Student: The target is adenylate kinase from Chloroflexota. Its site is largely helical, with aromatic and aliphatic side chains bordered by charged, mostly basic ones.

Target sequence: MNGENRYPSKDTRRIAILGTTGSGKTTLALQLSKMLGIPAVELDAIRHGPNWTETPDDEFRRRIAGSLRGDHWIVDGNYTVARDIIWPRATTLIWLDYSFPLVFWRLFRRTMIRGIMRTRLWNDNTEDLWRHFLTKDSLFLWAIQTHWKRRKSLADTLTSEDYRQIEVLRFKSVKETRRWLESISAEM

Starting minibinder, 63 residues: GKKKKKKKKYEKEIYEALFNIEIFMAMIKKELSETDDDEVRAEFIEGPFVLGALYAYLESQLP

The predicted pose of the binder on its target:
Amino acid sequence: MNGENRYPSKDTRRIAILGTTGSGKTTLALQLSKMLGIPAVELDAIRHGPNWTETPDDEFRRRIAGSLRGDHWIVDGNYTVARDIIWPRATTLIWLDYSFPLVFWRLFRRTMIRGIMRTRLWNDNTEDLWRHFLTKDSLFLWAIQTHWKRRKSLADTLTSEDYRQIEVLRFKSVKETRRWLESISAEM
Amino acid sequence: GKKKKKKKKYEKEIYEALFNIEIFMAMIKKELSETDDDEVRAEFIEGPFVLGALYAYLESQLP
């Protein structure tokens, strides 16, 4: 059975959207929310609360549980500390599993080009962007090292017995995701 | 001035960034050569230009 082409049940839809920063998961979540009339919850917005500190695990989990009480929701994000309260209730997992160059280029372009081009290139205010992004202790090297680990870990978890009942839609290209969205829109 | 002084202090980090830009640019060029998706191609087409300009800028800051 090929789960990649299946439409979620209209009666009950609890959808988790997975993907790294730069994959387009938030855009997809908002599109689906609008198309299906189902609320979307962005986990990053809950995790990164006011001030410079992260929301603690206990409070993070409590807010997620509160936001996902109903039978219809879309959740955008994947945090291991909250997986046990999201995935057992999910009917569908959509996994945006695009190539590393695409995902990182989207992140790089968004972060570097907007920051640099709007504040004058190569001044003191933007100097730390290239340093933190492209040096030895940077997001680039960390992203390369963790990309394959995350992909493997997620694939292993999703094929385990604990989650075999969940319909997994793994999209390996932007084209696949776009075609799936078009097929859903046509059925509505 | 202040700008040059800071960049001289970052010489090692500049060399690291130049190396990583080369790797990243190679990855982008490979994706461009292999994709059959015109929207993905359009998304990447400026990549080599942008990264090349960043490379040249950082290289110019070395002694």
């Amino acid at each position: 059975m090929n789960g990649e082409n299946r439409y979620p049940s209209k009666d009950t839809r609890r959808i988790a959207i997975l993907g790294t920063t730069g994959s387009g998961k938030t855009t997809l979540a908002l599109q689906l929310s609008k198309m299906l009339g189902i609320p979307a919850v962005e986990l990053d917005a809950i995790r990164h609360g006011p001030n410079w500190t992260e929301t603690p695990d206990d409070e993070f989990r409590r807010r997620i549980a509160g936001s996902l009480r109903g039978d219809h929701w879309i959740v955008d994000g994947n945090y291991t500390v909250a997986r046990d309260i999201i995935w057992p209730r999910a009917t569908t997992l959509i996994w945006l599993d695009y190539s590393f160059p695409l995902v990182f280029w989207r992140l790089f372009r968004r972060t570097m080009i907007r920051g640099i081009m709007r504040t004058r290139l190569w001044n003191d205010n933007t100097e730390d962007l290239w340093r933190h992004f492209l040096t030895k202790d940077s997001l680039f090297l960390w992203a390369i090292q963790t990309h394959w680990k995350r992909r493997k870990s997620l694939a292993d978890t999703l094929t385990s017995e604990d989650y075999r009942q969940i319909e997994v839609l793994r999209f390996k290209s932007v084209k696949e995701t776009r075609r799936w969205l078009e097929s859903i829109s046509a059925e509505m | 001035g202040k700008k040059k002084k800071k960049k001289k202090k970052y010489e090692k980090e500049i060399y690291e960034a130049l190396f990583n830009i080369e790797i990243f640019m190679a990855m982008i060029k490979k994706e461009l050569s292999e994709t059959d998706d015109d929207e993905v191609r359009a998304e990447f087409i400026e990549g080599p230009f942008v990264l090349g300009a960043l490379y040249a800028y950082l290289e110019s800051q070395l002694p």

Tutor: All structures and outcomes here come from a prediction model, and real binding may differ.

Student: What does Tyr10→Arg/Glu16→Asp do in the binder's first helix?

Tutor: It is predicted to be advantageous, and both mutations carry forward. Tyr10 lies against target Glu127, Trp130 and Arg131, whereas arginine forms a salt bridge to Glu127, despite Arg131's nearby positive charge. Position 16 trades packing and a backbone hydrogen bond at target Lys136 for contact with Thr135, and binder Tyr57 gains a hydrogen bond to Glu127. Engaging Glu127 may help, but neither mutation is isolated.

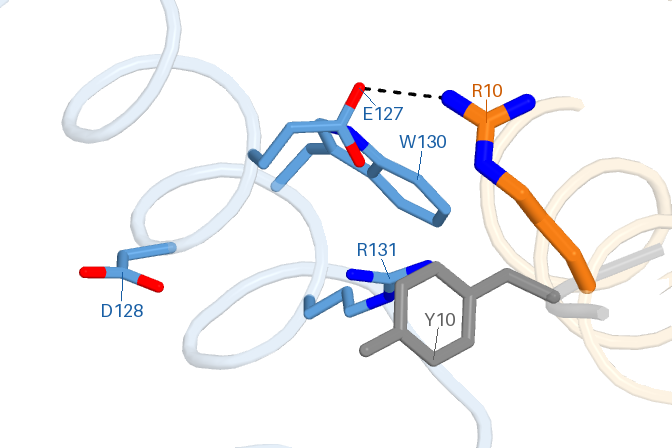
Tyr10→Arg, with the old side chain gray, the new one orange, and target Glu127, Trp130 and Arg131 blue. Here and below, any dashes link polar atoms that lie close in one sampled model; a bond that most other predictions lack is treated as absent in the text.

Student: Building on that, what about Ala17→Leu/Glu39→Asp?

Tutor: The calculation strongly disfavors it. Ala17 nestles against target Trp130 and Leu134. Leucine touches Arg131, Leu134 and Thr135, while binder Glu13 and Ile14 lose Trp130. In the second helix, Asp39 keeps the salt bridge to target Arg178 but loses the packing. Leucine's bulk may push the first helix off Trp130.

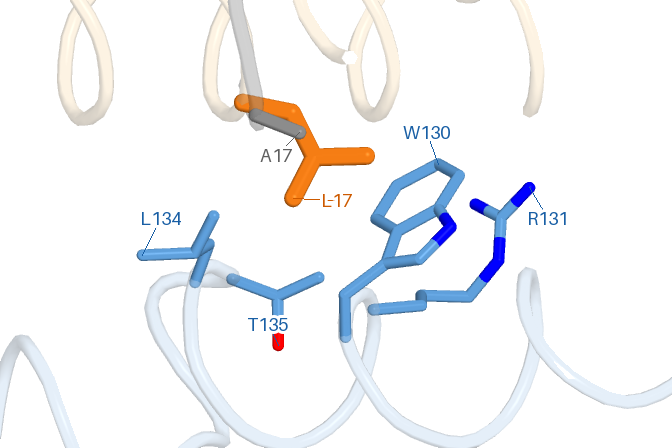
Ala17→Leu beside target Trp130, Arg131, Leu134 and Thr135.

Student: And Ala17→Gly/Asp36→Trp?

Tutor: That is predicted to be very damaging, leaving no reliable binding mode. Glycine removes the methyl touching target Trp130 and Leu134 and tends to loosen helices. Tryptophan removes the binder loop's charge that pairs with target Lys175. Either could be responsible.

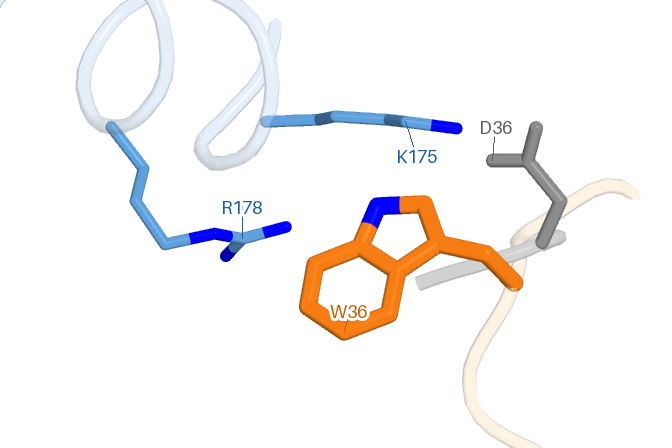
Asp36→Trp overlaid on the earlier pose, near target Lys175 and Arg178.

Student: How does Lys29→Glu/Pro48→Leu fare?

Tutor: It is expected to enhance affinity, and both mutations join the best design so far. Neither position contacts the target steadily, before or after. Elsewhere, binder Asn20 gains a hydrogen bond to target Thr135's backbone, and binder Phe24 and Glu46 gain packing against Pro101 and Arg109, respectively. Binder Ile28 and Phe44 lose Trp105. Removing proline may steady the second helix, and glutamate in the first may suit a basic site, but both are inferences.

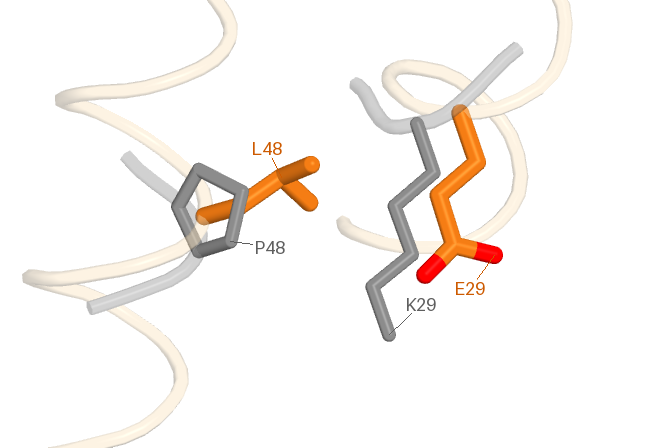
Lys29→Glu/Pro48→Leu, with no target residue near enough to draw.

Student: From that design, what does Arg10→Lys/Asp16→Tyr do?

Tutor: It is predicted to be tolerated, with no clear gain, so it is not kept. Lysine preserves the salt bridge to target Glu127, and tyrosine rests against Thr135 and Lys136 as aspartate does. Binder Tyr57 adds contact with target Thr126.

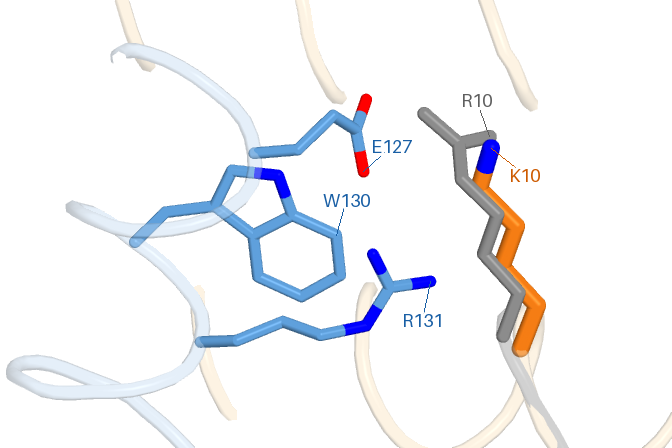
Arg10→Lys near target Glu127, Trp130 and Arg131.

Student: What about Val40→Ala/Glu43→Asn in the second helix?

Tutor: This trial is computed to be highly unfavorable, and the binder's placement becomes uncertain. Val40 touches target Leu102 and Val174, while Glu43 pairs with Arg106 and makes a backbone hydrogen bond to Trp105. Alanine offers less nonpolar surface and asparagine has no charge, so both may contribute.

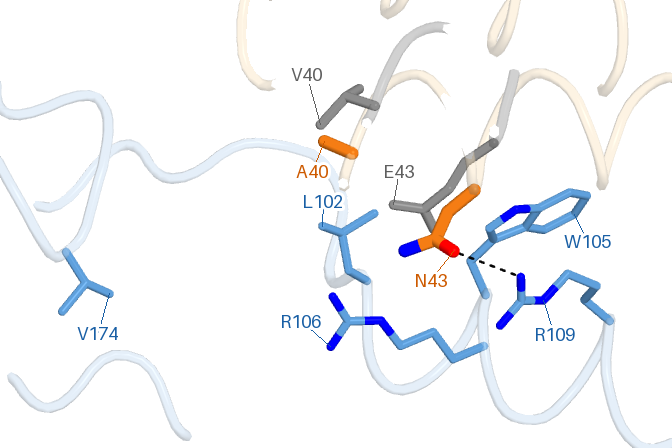
Val40→Ala/Glu43→Asn with target Leu102, Trp105, Arg106 and Val174.

Student: And Arg10→Lys/Glu43→Met?

Tutor: It is expected to reduce affinity sharply. Lys10 still pairs with target Glu127. Met43 keeps the backbone hydrogen bond and lies against Trp105 and Arg106, but the salt bridge disappears. Binder Asn20 and Asp37 also lose hydrogen bonds to target Thr135 and Lys175. Since Lys10 is tolerated in another pairing, the lost charge at 43 is the likelier cause.

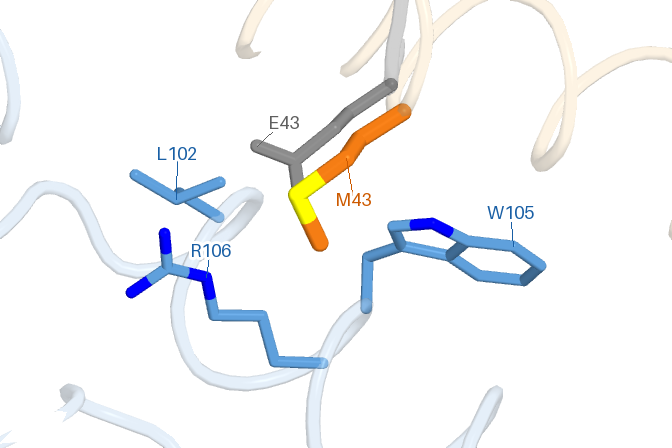
Glu43→Met beside target Leu102, Trp105 and Arg106.

Student: What happens with Phe24→Leu/Glu43→Phe?

Tutor: The pair is strongly disfavored by the calculation, and no dependable complex emerges. Phe24, in the first helix, sits among target Pro101, Phe104, Trp105 and Phe140. Leucine may fill that aromatic pocket less well, and Phe43 cannot form a salt bridge to Arg106.

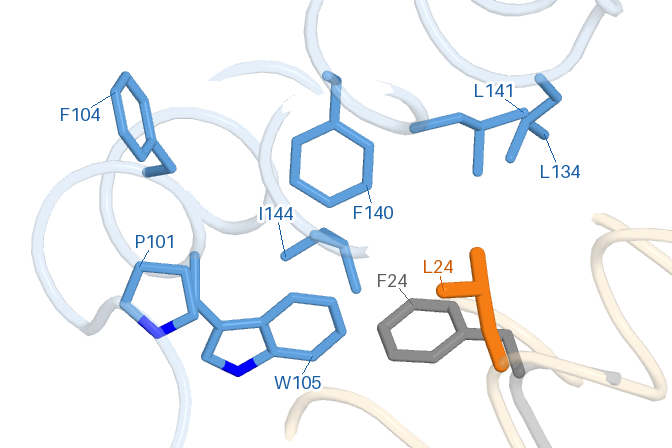
Phe24→Leu among target Pro101, Phe104, Trp105 and Phe140.

Student: And with Phe24→Arg/Asp36→Asn?

Tutor: That is predicted to be severely damaging. The new contacts are uncertain, but arginine would bring charge into a nonpolar pocket, and asparagine would give up the salt bridge to target Lys175.

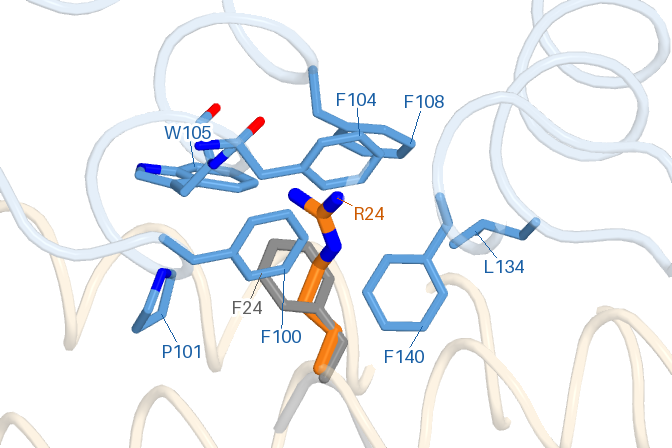
Phe24→Arg overlaid on the earlier pose, among target Phe104, Trp105 and Phe140.

Student: How about Glu13→Leu/Phe24→His?

Tutor: It is computed to be very unfavorable, with no trustworthy placement. Glu13 touches target Trp130 and Thr135 and pairs with Arg131, whose charge leucine cannot match. Histidine keeps a ring at 24, though perhaps one too small and polar for the pocket.

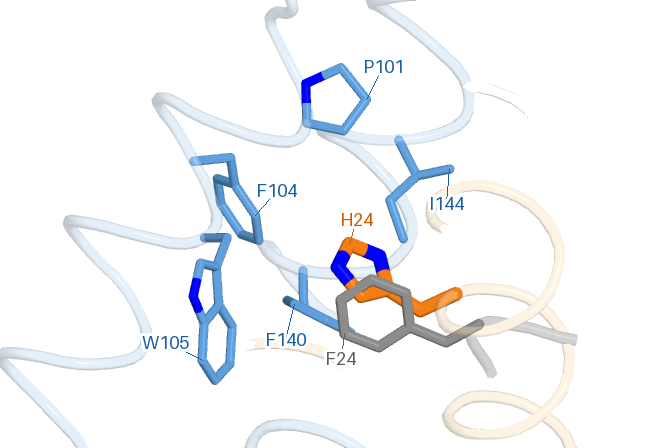
Phe24→His among target Pro101, Phe104, Trp105 and Phe140.

Student: What does Tyr15→Asn/Glu31→Asp do in the first helix?

Tutor: It is expected to leave affinity about unchanged and is not kept. Neither residue at 15 contacts the target consistently. Asp31 retains glutamate's hydrogen bond to target Ser99 and its contact with Pro101, so a shorter acid seems sufficient.

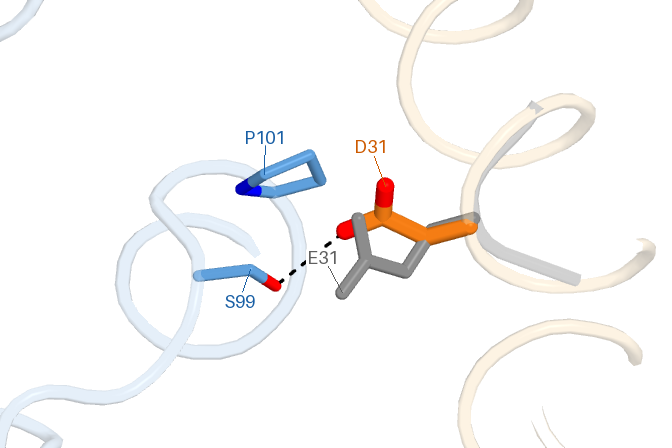
Glu31→Asp beside target Ser99 and Pro101.

Student: And Ile14→Val/Asp16→Glu?

Tutor: The calculation finds it neutral, so the best design so far stands. Valine still reaches target Trp130. Glu16 exchanges contact with Thr135 for a hydrogen bond to Lys136's backbone, while binder Asn20 loses its bond to Thr135. These changes may cancel.

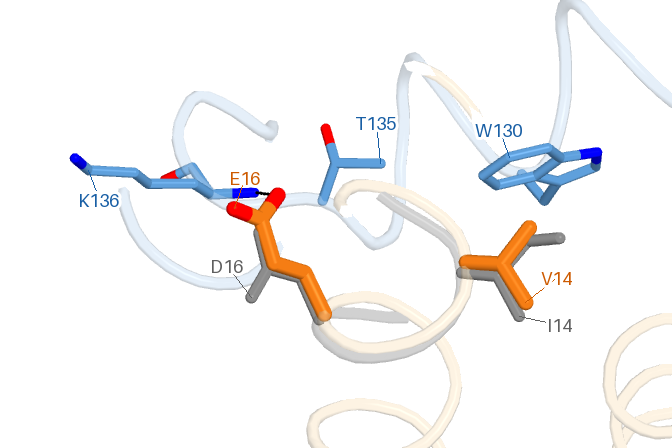
Ile14→Val/Asp16→Glu near target Trp130, Thr135 and Lys136.

Student: What about Arg10→Lys/Glu31→Lys?

Tutor: A large drop in affinity is expected, and the binder cannot be placed reliably. With Lys10 tolerated earlier, suspicion falls on Lys31, which cannot accept a hydrogen bond from target Ser99 as either acid can.

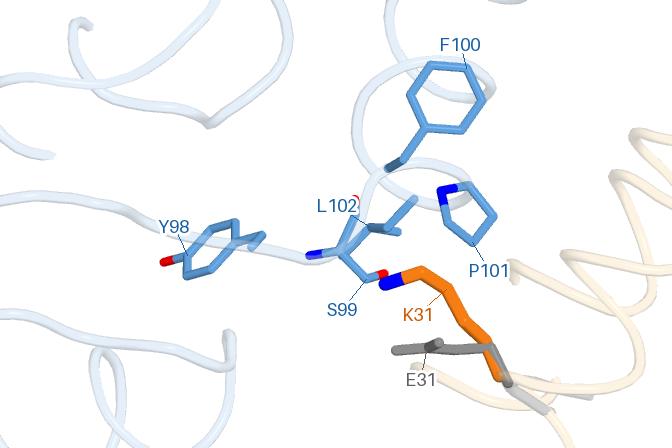
Glu31→Lys overlaid on the earlier pose, near target Ser99 and Pro101.

Student: And Glu31→Arg/Leu58→Phe?

Tutor: It is predicted to be highly damaging, leaving the binding mode unresolved. Arginine again reverses the charge beside target Ser99. Phenylalanine might also crowd target Trp130, which Leu58 touches from the second helix, so the effects cannot be separated.

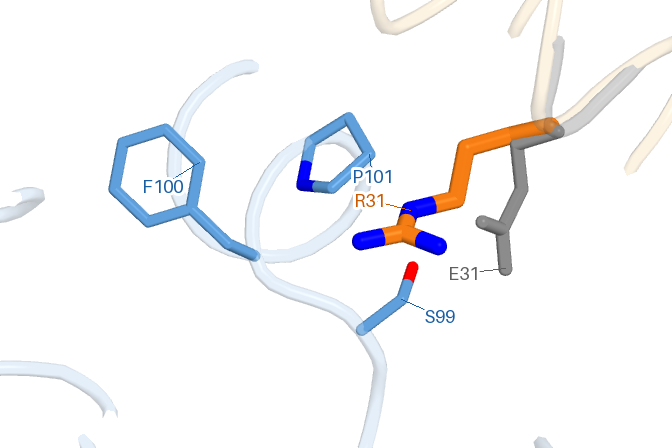
Glu31→Arg overlaid on the earlier pose, near target Ser99, Phe100 and Pro101.

Student: How does Asp37→Ile/Glu39→Ile fare?

Tutor: It is heavily disfavored by the calculation, with no convincing complex. Both acids, where the loop meets the second helix, pair with target Arg178, and Asp37 also hydrogen-bonds to Lys175's backbone. Isoleucine side chains can do neither, which probably explains the loss.

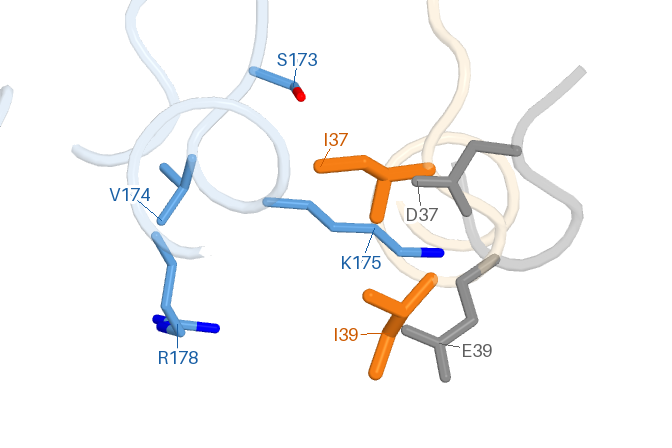
Asp37→Ile/Glu39→Ile near target Val174, Lys175 and Arg178.

Student: What about Phe24→Met/Tyr57→Phe?

Tutor: It is computed to be unfavorable, though less so than the other trials changing Phe24. Methionine keeps target Phe104, Trp105 and Phe140 but loses Pro101. Phe57 lacks the hydroxyl that bonds to target Glu127 and makes no lasting contact. Binder Glu43 gains a salt bridge to Arg109, but Glu46 loses packing there and Asn20 loses its bond to Thr135. A flexible nonpolar chain may partly replace the ring.

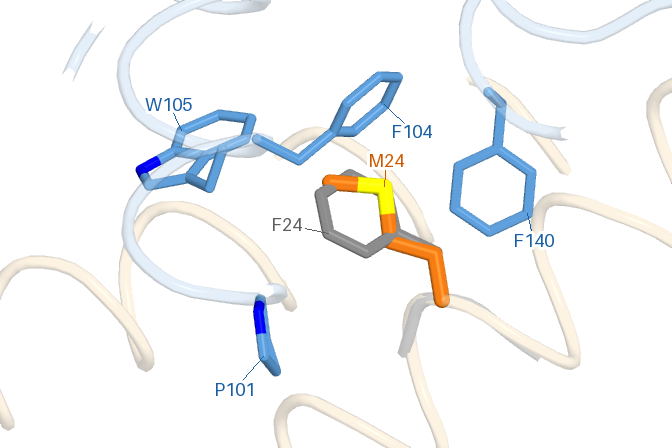
Phe24→Met among target Pro101, Phe104, Trp105 and Phe140.

Student: And Arg10→His/Glu43→Gly?

Tutor: That is expected to reduce affinity greatly, and the pose is uncertain. Mostly uncharged histidine is a poorer partner for target Glu127, while glycine removes the acid facing Arg106 and may weaken the helix.

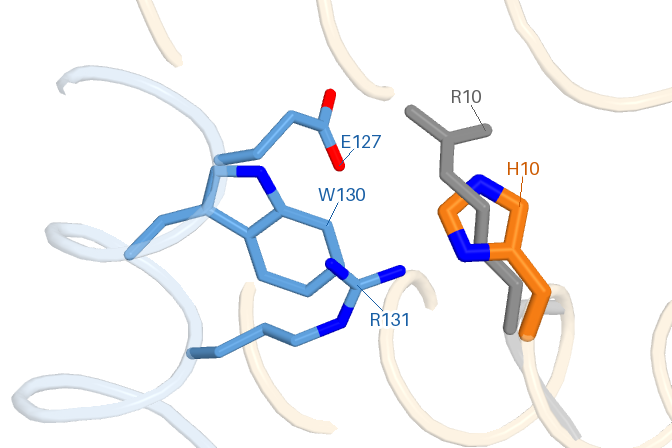
Arg10→His overlaid on the earlier pose, near target Glu127, Trp130 and Arg131.

Student: Which design is best overall?

Tutor: The one carrying Tyr10→Arg/Glu16→Asp/Lys29→Glu/Pro48→Leu. It is computed to be far more favorable than the start, with a confidently predicted interface.

Final sequence: GKKKKKKKKREKEIYDALFNIEIFMAMIEKELSETDDDEVRAEFIEGLFVLGALYAYLESQLP

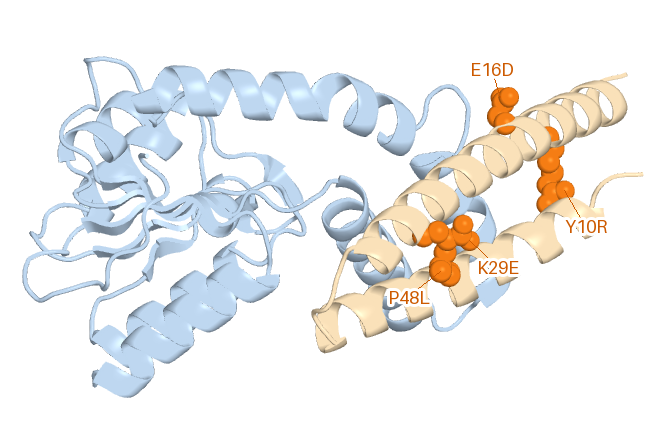
The final complex, with the target pale blue, the binder pale orange and the mutated side chains as orange spheres.

Student: So what does this target want from a binder?

Tutor: The predictions favor a nonpolar center: phenylalanine at binder position 24 in the aromatic pocket, alanine at 17 and aliphatic residues at 14 and 58 against target Trp130, and valine at 40 against Leu102 and Val174.

Around it, they favor binder acids at 13, 36, 37, 39, 43 and 46, facing the target's arginines and lysine, and either acid at 31 beside Ser99. Target Glu127 suits arginine or lysine at 10 and tyrosine at 57, while binder Asn20 bonds to the target's backbone. Position 16 accepts varied side chains, and Glu29 with Leu48 is favored away from the interface.

Because the mutations come in pairs, these individual preferences are inferences. The predictions argue against replacing Phe24, resizing Ala17, putting positive charge at 31, or removing the acids that face the target's basic rim.